# Side-chain replacements in an antibody Fv against 7,8-dihydroneopterin aldolase

The target, 7,8-dihydroneopterin aldolase from Legionellales: MDLLIISALCVKTHIGIYEWEQKITQTLEVDIEIATDKRNCQDKIENTLDYDAIAKKVTSYVENNSFALIETVAENIADLIIKSFAISQINICVSKPNAIKNAKNVSIKIFRTC

The starting antibody Fv: VH: QVQLQESGPGLVKPSETLSLTCTVSGFSVDDDNVHWVRQAPGKGLEWLGVIDMIEITHYNTPFTSRLTISVDTSKNQFSLKLSSVTAADTAVYYCARNYKKSLDHWGQGTLVTVSS VL: EIVLTQSPDFQSVTPKEKVTITCRASQSESYLRHWYQQKPDQSPKLLIKHVTELASGIPSRFSGSGSGTDFTLTINSLEAEDAATYYCQQSYFGIYTFGQGTKLEIK

Co-folded model of the target and the binder:
């Protein structure tokens, strides 16, 4: 199985359940993995995947919206990519750096199919 | 260049449904969100709502039961429907593009009068 | 529900004066605070975004600041073309709210 991987895509938005978090812009890191196998149910996707277009659409979506939960960010990014690029299988990881004082980040990882 | 243009009937009868279209150019409805804002004659701006690229909607609380915002990606159009209108719904209706959570480009607006 | 209250509602001002318009949010602080200018018979125009950032093409005599639940628009040397109604706006968890507006007249 071949994978298209976009690693550590940095996107800026307002994220968190607390009012102080909605006062500041925070950077989220997004990891995207897309299956590109020719025997996949959508053969044309392998020939037309445009990682620049994927990165731009994800960035625009996140920057145009505010969120309470990083799970919501991950879920909506997966839905966005599946619908916009006709993807059959995707892994998304969303990381919020500095969410815990002595941890590098807090992350949510999801797997979605069409 | 980014442009937005509202269109629809100028006159709507009470109790009927107000129906408007926002046609956009210079960006795709697949890429950016459009918000609806209205302004009653001589009054201030009132935010109505928005639909995002995955069709999640947010409506201003007073309108949640009457307002429907939709998008037609094949026509590069956003639509607004407001049901059960009264004279209080007489206003200029704007669509505006959202860029990084600010409304950076506005249509020229269209006046809708609710009258018998 | 968040209410934005502007002060003043109306002001008649002399050219070259400094004008300050305030906006108070009823219950929250937000970086997502913007100012719009609406001249007579025109659509609103984005003036200041994210409290302090001038929008593209906006003259430097305009500036913005914020503290607590309050944020302000300042016009340092008023010009005749600045006669307009000014609106503050806040976004909070995806809900947008406008202030009631401040009308500036020259003279």
């Amino acid at each position: 199985m071949d994978l298209l991987i976009i690693s550590a895509l940095c996107v800026k938005t307002h994220i968190g359940i607390y009012e102080w978090e909605q006062k500041i812009t925070q950077t989220l890191e997004v990891d995207i993995e897309i299956a590109t196998d020719k025997r996949n149910c959508q053969d044309k996707i392998e020939n037309t995947l445009d990682y620049d277009a994927i990165a731009k659409k994800v960035t625009s979506y996140v920057e145009n919206n505010s969120f309470a939960l990083i799970e919501t960010v991950a879920e909506n990014i997966a839905d966005l990519i599946i619908k916009s690029f006709a993807i059959s299988q995707i892994n998304i990881c969303v990381s919020k750096p500095n969410a815990i004082k002595n941890a590098k980040n807090v992350s949510i990882k999801i797997f979605r199919t069409c | 260049q980014v442009q937005l243009q509202e269109s629809g009937p100028g006159l709507v009868k009470p109790s009927e449904t107000l129906s408007l279209t926002c046609t956009v150019s210079g960006f795709s409805v697949d890429d950016d969100n459009v918000h609806w804002v209205r302004q009653a004659p001589g009054k201030g701006l009132e935010w109505l709502g928005v639909i995002d690229m995955i069709e999640i909607t947010h409506y201003n609380t007073p309108f949640t039961s009457r307002l429907t915002i939709s998008v037609d990606t094949s026509k590069n159009q956003f639509s607004l429907k407001l049901s059960s209108v009264t004279a209080a719904d007489t206003a200029v209706y704007y669509c505006a593009r959202n860029y990084k959570k600010s409304l950076d480009h506005w249509g020229q607006g269209t006046l809708v009068t609710v009258s018998s | 529900e968040i209410v934005l209250t502007q002060s003043p509602d109306f002001q008649s001002v002399t050219p070259k004066e400094k004008v300050t318009i305030t906006c108070r949010a009823s219950q929250s602080e937000s970086y997502l605070r913007h100012w719009y200018q609406q001249k007579p018979d025109q659509s609103p125009k984005l003036l200041i975004k994210h409290v302090t950032e001038l929008a593209s093409g906006i003259p430097s005599r305009f500036s913005g600041s914020g503290s607590g639940t309050d944020f302000t628009l300042t016009i340092n040397s008023l010009e005749a073309e600045d006669a307009a109604t000014y609106y503050c706006q806040q976004s909070y968890f995806g809900i947008y709210t406008f202030g009631q507006g401040t009308k500036l007249e020259i003279k």

The site comprised target residues E19, Q22, K23, K57, S60, Y61, E63, N64, N76, D79, L80 and K83 in helices, and H14, N65 and S66 in loops. All structures and binding outcomes here came from computation, not measurement.

Numbering ran sequentially along each chain. Binder residues are labelled heavy-chain or light-chain, and all others belong to the target. Each trial was made on, and compared with, the baseline, the best design up to that point.

## 1. Heavy-chain M53W/K101H

The starting design could not be placed reliably on the target, so the old residues' contacts were unknown. With these replacements, it was likely a poorer binder than the baseline. The variant's position was also uncertain, leaving no structural explanation.

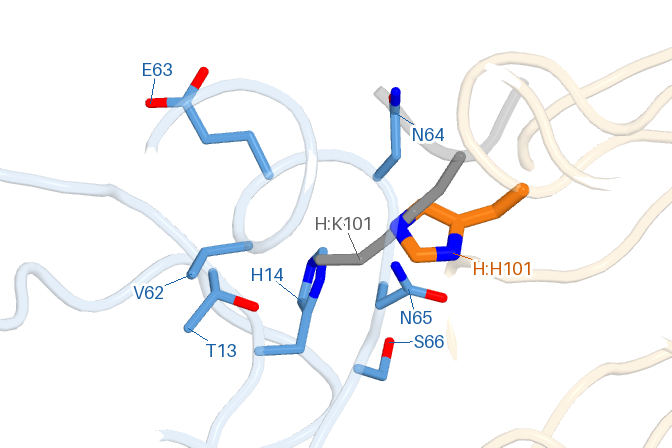
Heavy-chain K101H, with the old side chain gray, the new one orange, and target residues including H14, N64 and S66 blue. These views use one predicted model apiece and draw its polar contacts as dashes; the description keeps to bonds found in a majority of the models.

## 2. Light-chain G94N

This CDR-L3 glycine likewise had no assignable contacts. Carrying asparagine, the binder was predicted to attach far more firmly, and it became the baseline. The new residue lay against S66 and hydrogen-bonded to its backbone. That bond probably supplied an anchor, and replacing a flexible glycine may also have steadied the loop.

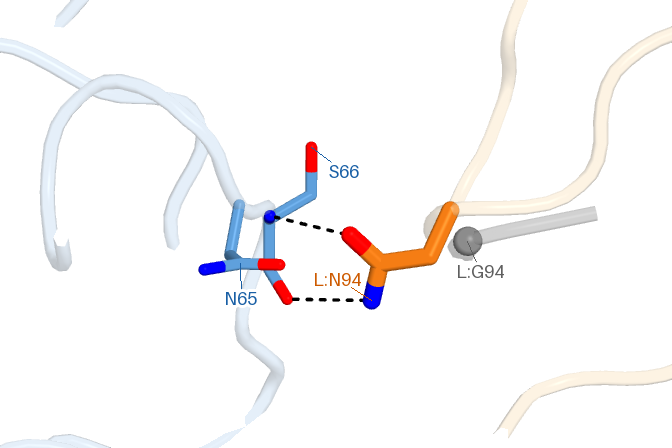
Light-chain G94N with target N65 and S66.

## 3. Heavy-chain N33Y and light-chain F93L

The asparagine, in CDR-H1, hydrogen-bonded to N65 and the N64 backbone, while the CDR-L3 phenylalanine rested on Q22 and A68. Predicted affinity turned out lower. Tyrosine kept both bonds and packed against N64, and leucine touched Q22, F67 and A68. However, heavy-chain M53 lost contact with K57, perhaps reflecting an unfavorable shift in fit.

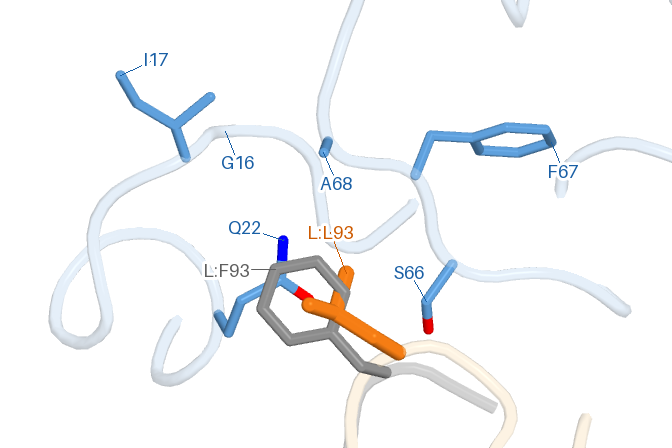
Light-chain F93L with target Q22, F67 and A68.

## 4. Heavy-chain K100N/K101T

In CDR-H3, the first lysine bonded to N64 through its own backbone. The second hydrogen-bonded to T13, H14, S66 and the N65 backbone, and lay along N64 and N65. The pair of replacements likely made a poorer binder. Each new residue offered only a backbone bond to N64, and light-chain Y31 lost its packing against K23. Threonine was probably too short to reach the lysine's polar partners.

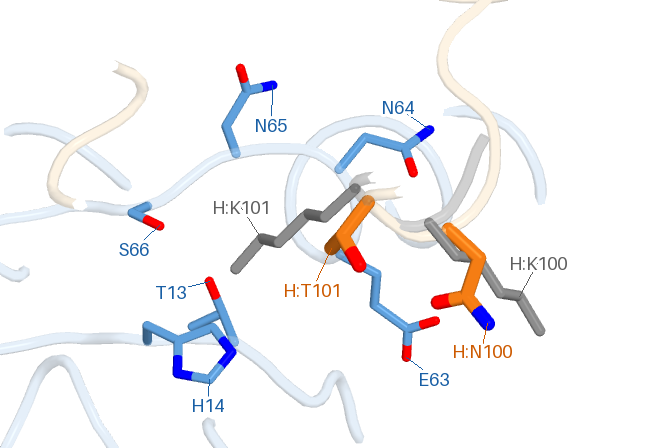
Heavy-chain K100N/K101T with target T13, H14, N64, N65 and S66.

## 5. Heavy-chain M53Y

This CDR-H2 methionine nestled against K57, Y61 and L80. With tyrosine, the binder was expected to attach far less firmly. Of those contacts only L80 remained, although the heavy-chain D31 backbone gained a bond to S60. A rigid ring apparently could not follow the surface as flexible methionine had.

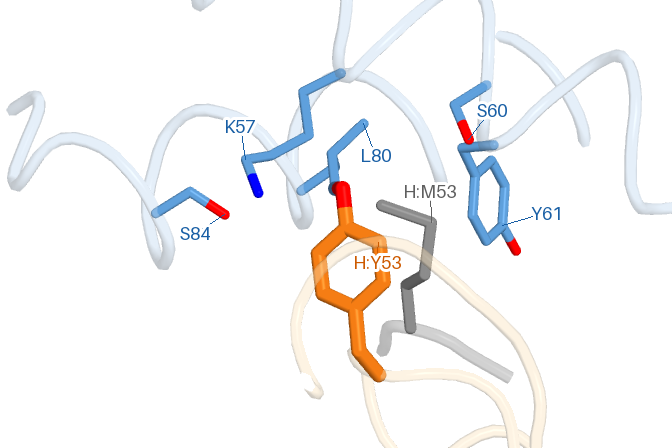
Heavy-chain M53Y with target K57, Y61 and L80.

## 6. Heavy-chain N33I and light-chain S28R

The asparagine bonded to N64 and N65, whereas the CDR-L1 serine only grazed E19. Computed affinity came out much lower. Isoleucine packed against N64 without either bond, arginine stayed marginal, and heavy-chain K101 added packing against S66. The lost hydrogen bonds were the likeliest cause, though the replacements were not tested separately.

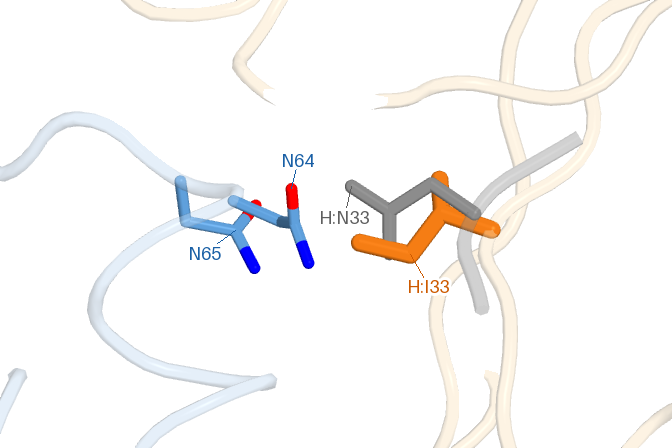
Heavy-chain N33I with target N64 and N65.

## 7. Heavy-chain M53I/I54Q

The methionine covered K57, Y61 and L80, and the neighboring isoleucine covered Y61, N76, D79 and L80. This variant was likely a much poorer binder than the baseline. The new isoleucine missed K57, and glutamine gave up D79 and L80 while bonding to the N76 backbone. Heavy-chain D52 also lost its hold on Y61. A new hydrogen bond from heavy-chain D32 to N64 and a salt bridge from heavy-chain K100 to E63 seemingly could not repay the damage to this largely hydrophobic patch.

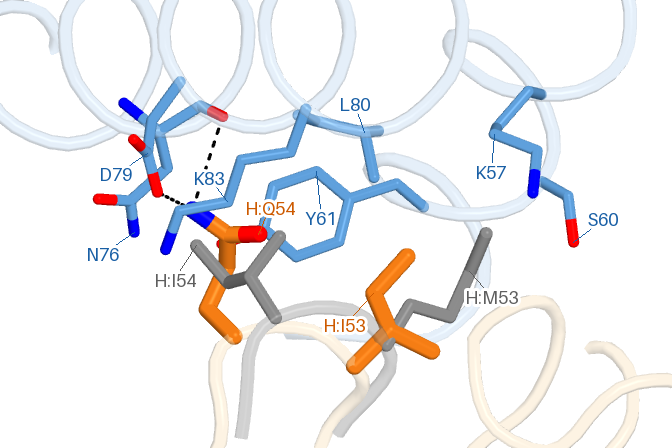
Heavy-chain M53I/I54Q with target K57, Y61, N76, D79 and L80.

## 8. Heavy-chain D32L/N33R

The aspartate skimmed S60 and N64, beside the asparagine that bonded to N64 and N65. Carrying both replacements, the binder was predicted to hold far less firmly. Leucine remained peripheral, and arginine found no stable partner. Heavy-chain M53 lost packing against L80, as did light-chain N94 against S66, while heavy-chain D31 gained a backbone bond to S60. Arginine was probably too long to reproduce the asparagine's bonds.

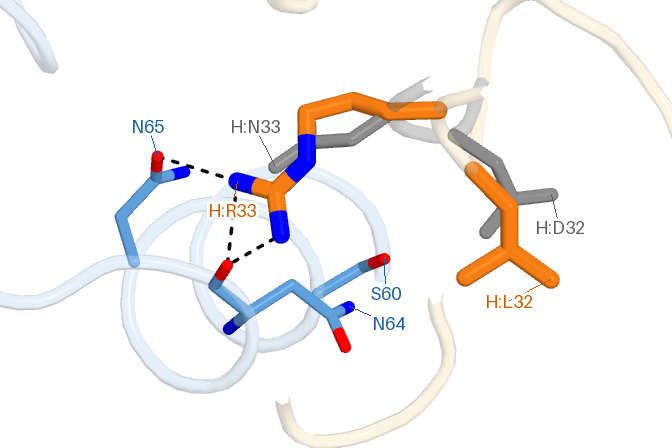
Heavy-chain D32L/N33R with target S60, N64 and N65.

## 9. Heavy-chain D52E and light-chain L32N

The CDR-H2 aspartate packed against Y61 and hydrogen-bonded to it, and the CDR-L1 leucine leaned on H14. Modelled affinity fell sharply. The binder could no longer be positioned with confidence, so contacts could not show whether the longer acid, the loss of a hydrophobic side chain, or both were responsible.

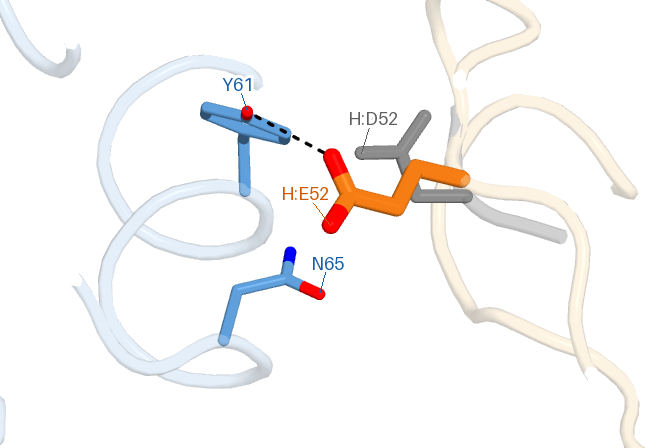
Heavy-chain D52E with target Y61 and N65.

## 10. Heavy-chain N98Q/Y99L

Both of these CDR-H3 residues merely brushed N64. Replacing them likely gave a better binder, which became the baseline. Glutamine hydrogen-bonded to the side chain and backbone of N64, while leucine stayed at the margin. Heavy-chain M53 gained contact with S60, and heavy-chain K101 lost its bond to T13. Glutamine's extra methylene plausibly brought its amide within reach, but leucine may also have contributed.

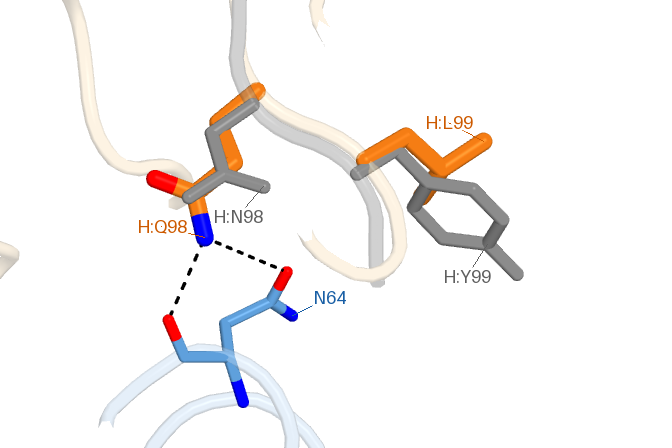
Heavy-chain N98Q/Y99L with target N64.

## 11. Heavy-chain I54T/I56L

The first isoleucine sat against Y61, N76, D79 and L80, and the second lightly touched Y61 and N76. With these replacements, attachment was expected to be far weaker. Threonine kept only Y61 and L80, leucine grazed N76, and heavy-chain D52 lost its bond to Y61. As in trial 7, a polar residue at heavy-chain 54 seemed to cover the patch poorly and unsettle a neighbor.

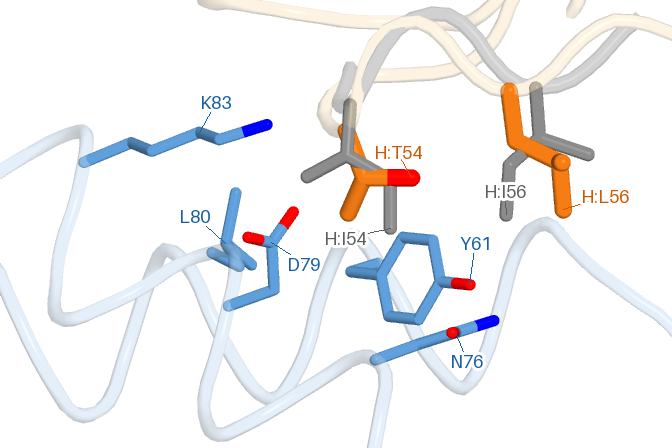
Heavy-chain I54T/I56L with target Y61, N76, D79 and L80.

## 12. Heavy-chain D32Y and light-chain F93G

In this baseline the aspartate had no lasting target contact, and the phenylalanine rested on Q22, F67 and A68. Predicted affinity turned out higher, and both replacements were carried forward. Tyrosine found no steady partner either, and glycine only skimmed Q22 and S66. The contacts did not explain the gain.

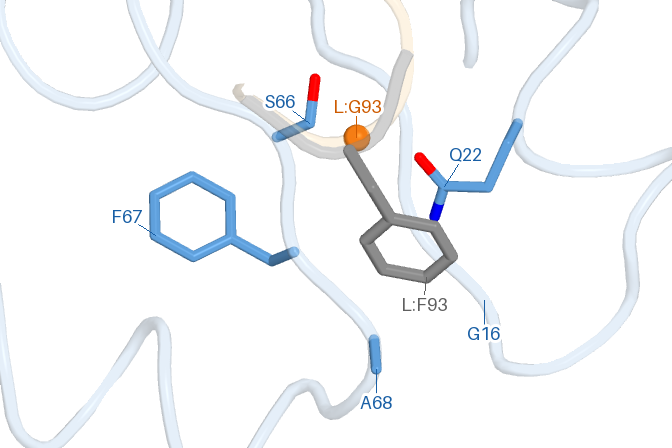
Light-chain F93G with target Q22, S66, F67 and A68.

## 13. Light-chain E29D

This CDR-L1 glutamate packed against K23. Aspartate left the binder likely on par with the baseline, which was kept. The shorter side chain made only glancing contact with H14, Q22 and K23, suggesting that close packing here mattered little.

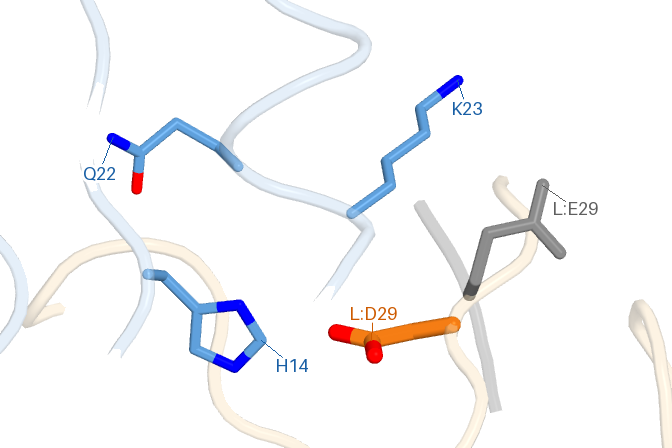
Light-chain E29D with target H14, Q22 and K23.

## 14. Heavy-chain N33Y/K100F

The asparagine now bonded only to N65, and the lysine's backbone bonded to N64. Carrying two aromatic replacements, the binder was predicted to attach much less firmly. Both bonds survived, and tyrosine added a bond to the Y61 backbone and packing against Y61, N64 and N65. These richer contacts did not account for the loss, though accommodating bulky rings may have cost more than it returned.

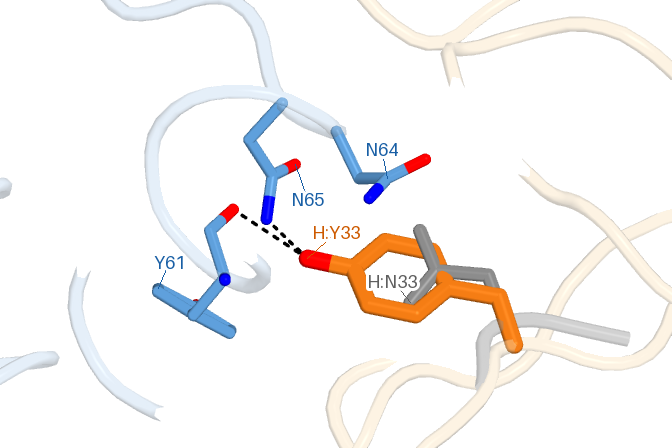
Heavy-chain N33Y with target Y61, N64 and N65.

## 15. Heavy-chain N33D and light-chain Y31W

The asparagine bonded to N65, and the CDR-L1 tyrosine scarcely reached K23. Computed affinity dropped steeply. Aspartate only brushed N64 and N65, and heavy-chain Q98 lost a bond to N64, although tryptophan packed against T25 and bonded to it. Aspartate matches asparagine in size but is charged and lacks its hydrogen-bond donor, which may have disrupted this polar network.

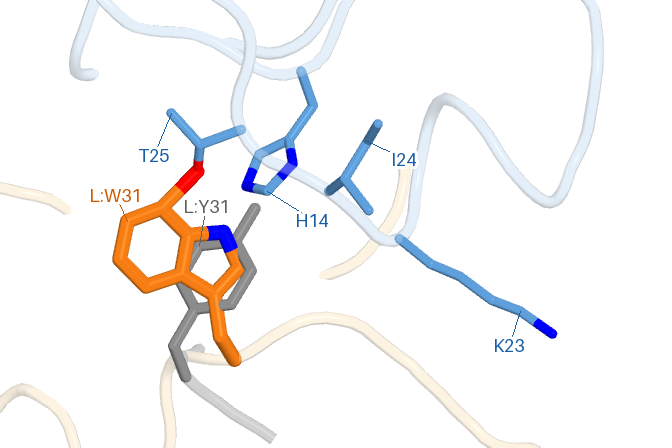
Light-chain Y31W with target K23 and T25.

## 16. Heavy-chain K101Y

The lysine lay along N64 and N65, bonding to S66 and, through its backbone, to N64. With tyrosine, the binder was likely level with the baseline, which stayed. The new residue packed against H14, E63, N64 and N65 and bonded to the E63 and N65 backbones. These gains apparently offset the loss of the lysine's bonds and of one from heavy-chain Q98 to N64, so positive charge seemed dispensable.

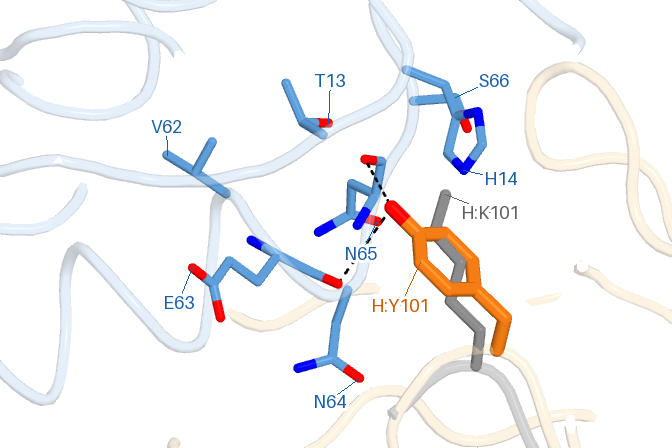
Heavy-chain K101Y with target H14, E63, N64, N65 and S66.

## 17. Heavy-chain K100Q/K101R

Both lysines bonded to N64 through their backbones, and the second also packed against N64 and N65 and bonded to S66. The variant was expected to attach with about equal firmness and was not adopted. Those contacts all persisted, and arginine added bonds to T13 and the E63 and N65 backbones. Extra hydrogen bonds may have brought little because they replaced bonds to water.

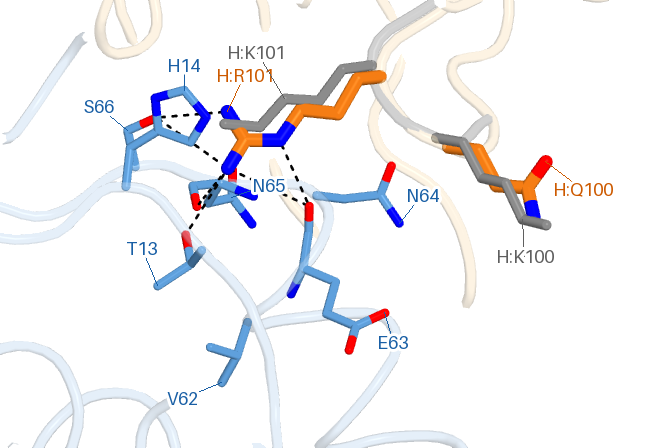
Heavy-chain K100Q/K101R with target T13, E63, N64, N65 and S66.

## 18. Heavy-chain Q98A and light-chain L32D

The glutamine bonded to the side chain and backbone of N64, and the leucine rested on H14. Predicted affinity was essentially unchanged, and the baseline stood. Neither new residue kept a stable contact, but heavy-chain N33 regained its bond to the N64 backbone, possibly compensating. This cautioned against crediting trial 10 to glutamine's bonds alone.

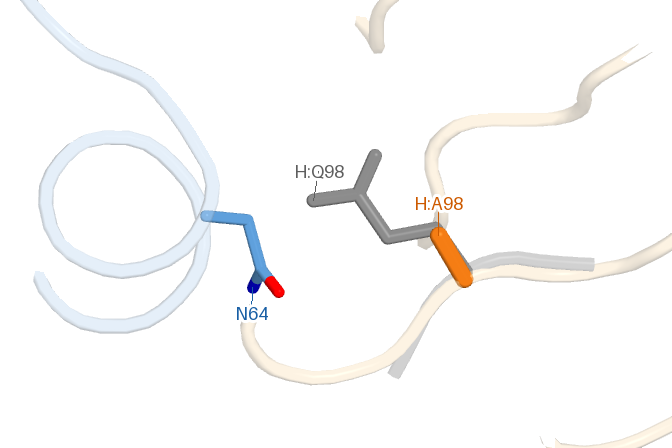
Heavy-chain Q98A with target N64.

## The final design and what the target favored

The best design came from trial 12 and was predicted to bind far better than the start, with a confidently modelled interface. It carried heavy-chain D32Y/N98Q/Y99L and light-chain F93G/G94N.

Its sequence: VH: QVQLQESGPGLVKPSETLSLTCTVSGFSVDDYNVHWVRQAPGKGLEWLGVIDMIEITHYNTPFTSRLTISVDTSKNQFSLKLSSVTAADTAVYYCARQLKKSLDHWGQGTLVTVSS VL: EIVLTQSPDFQSVTPKEKVTITCRASQSESYLRHWYQQKPDQSPKLLIKHVTELASGIPSRFSGSGSGTDFTLTINSLEAEDAATYYCQQSYGNIYTFGQGTKLEIK

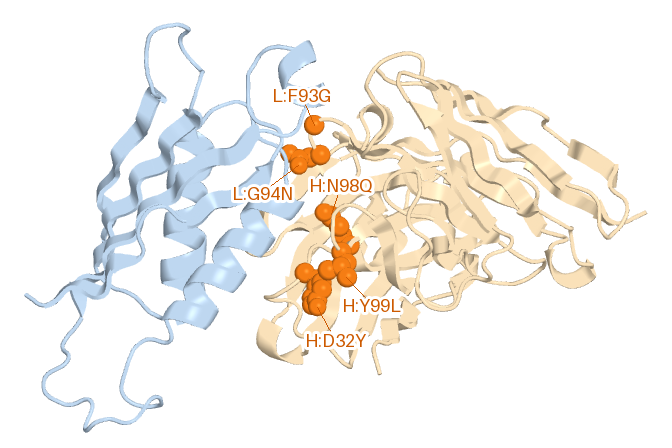
The whole final complex, with the target pale blue, the binder pale orange, and side chains that differ from the start as orange spheres.

Over Y61 and L80, the predictions favored nonaromatic hydrophobic side chains: flexible methionine at heavy-chain 53 and isoleucine at heavy-chain 54, with heavy-chain D52 bonding to Y61. Salt bridges from heavy-chain D31 to K57 and heavy-chain E55 to K83 flanked this patch, and light-chain Y92 engaged E19 and Q22, but those positions were never varied.

Along N64, N65 and S66, the predictions favored small neutral amides at light-chain 94 and heavy-chain 33. The former gave a large gain by itself, and every variant replacing the latter fared worse, though always alongside another replacement. Heavy-chain 101 suited a long side chain with a polar tip, whether lysine, arginine or tyrosine, while heavy-chain 100 made contact through its backbone. Heavy-chain 98 and light-chain 29 and 93 could accept smaller residues.

The predictions argued against glycine at light-chain 94 and tyrosine at heavy-chain 53. On the weaker evidence of paired replacements, they also disfavored tryptophan or isoleucine at heavy-chain 53, polar residues at heavy-chain 54, shorter ones at heavy-chain 101, and bulky, nonpolar or charged ones at heavy-chain 33.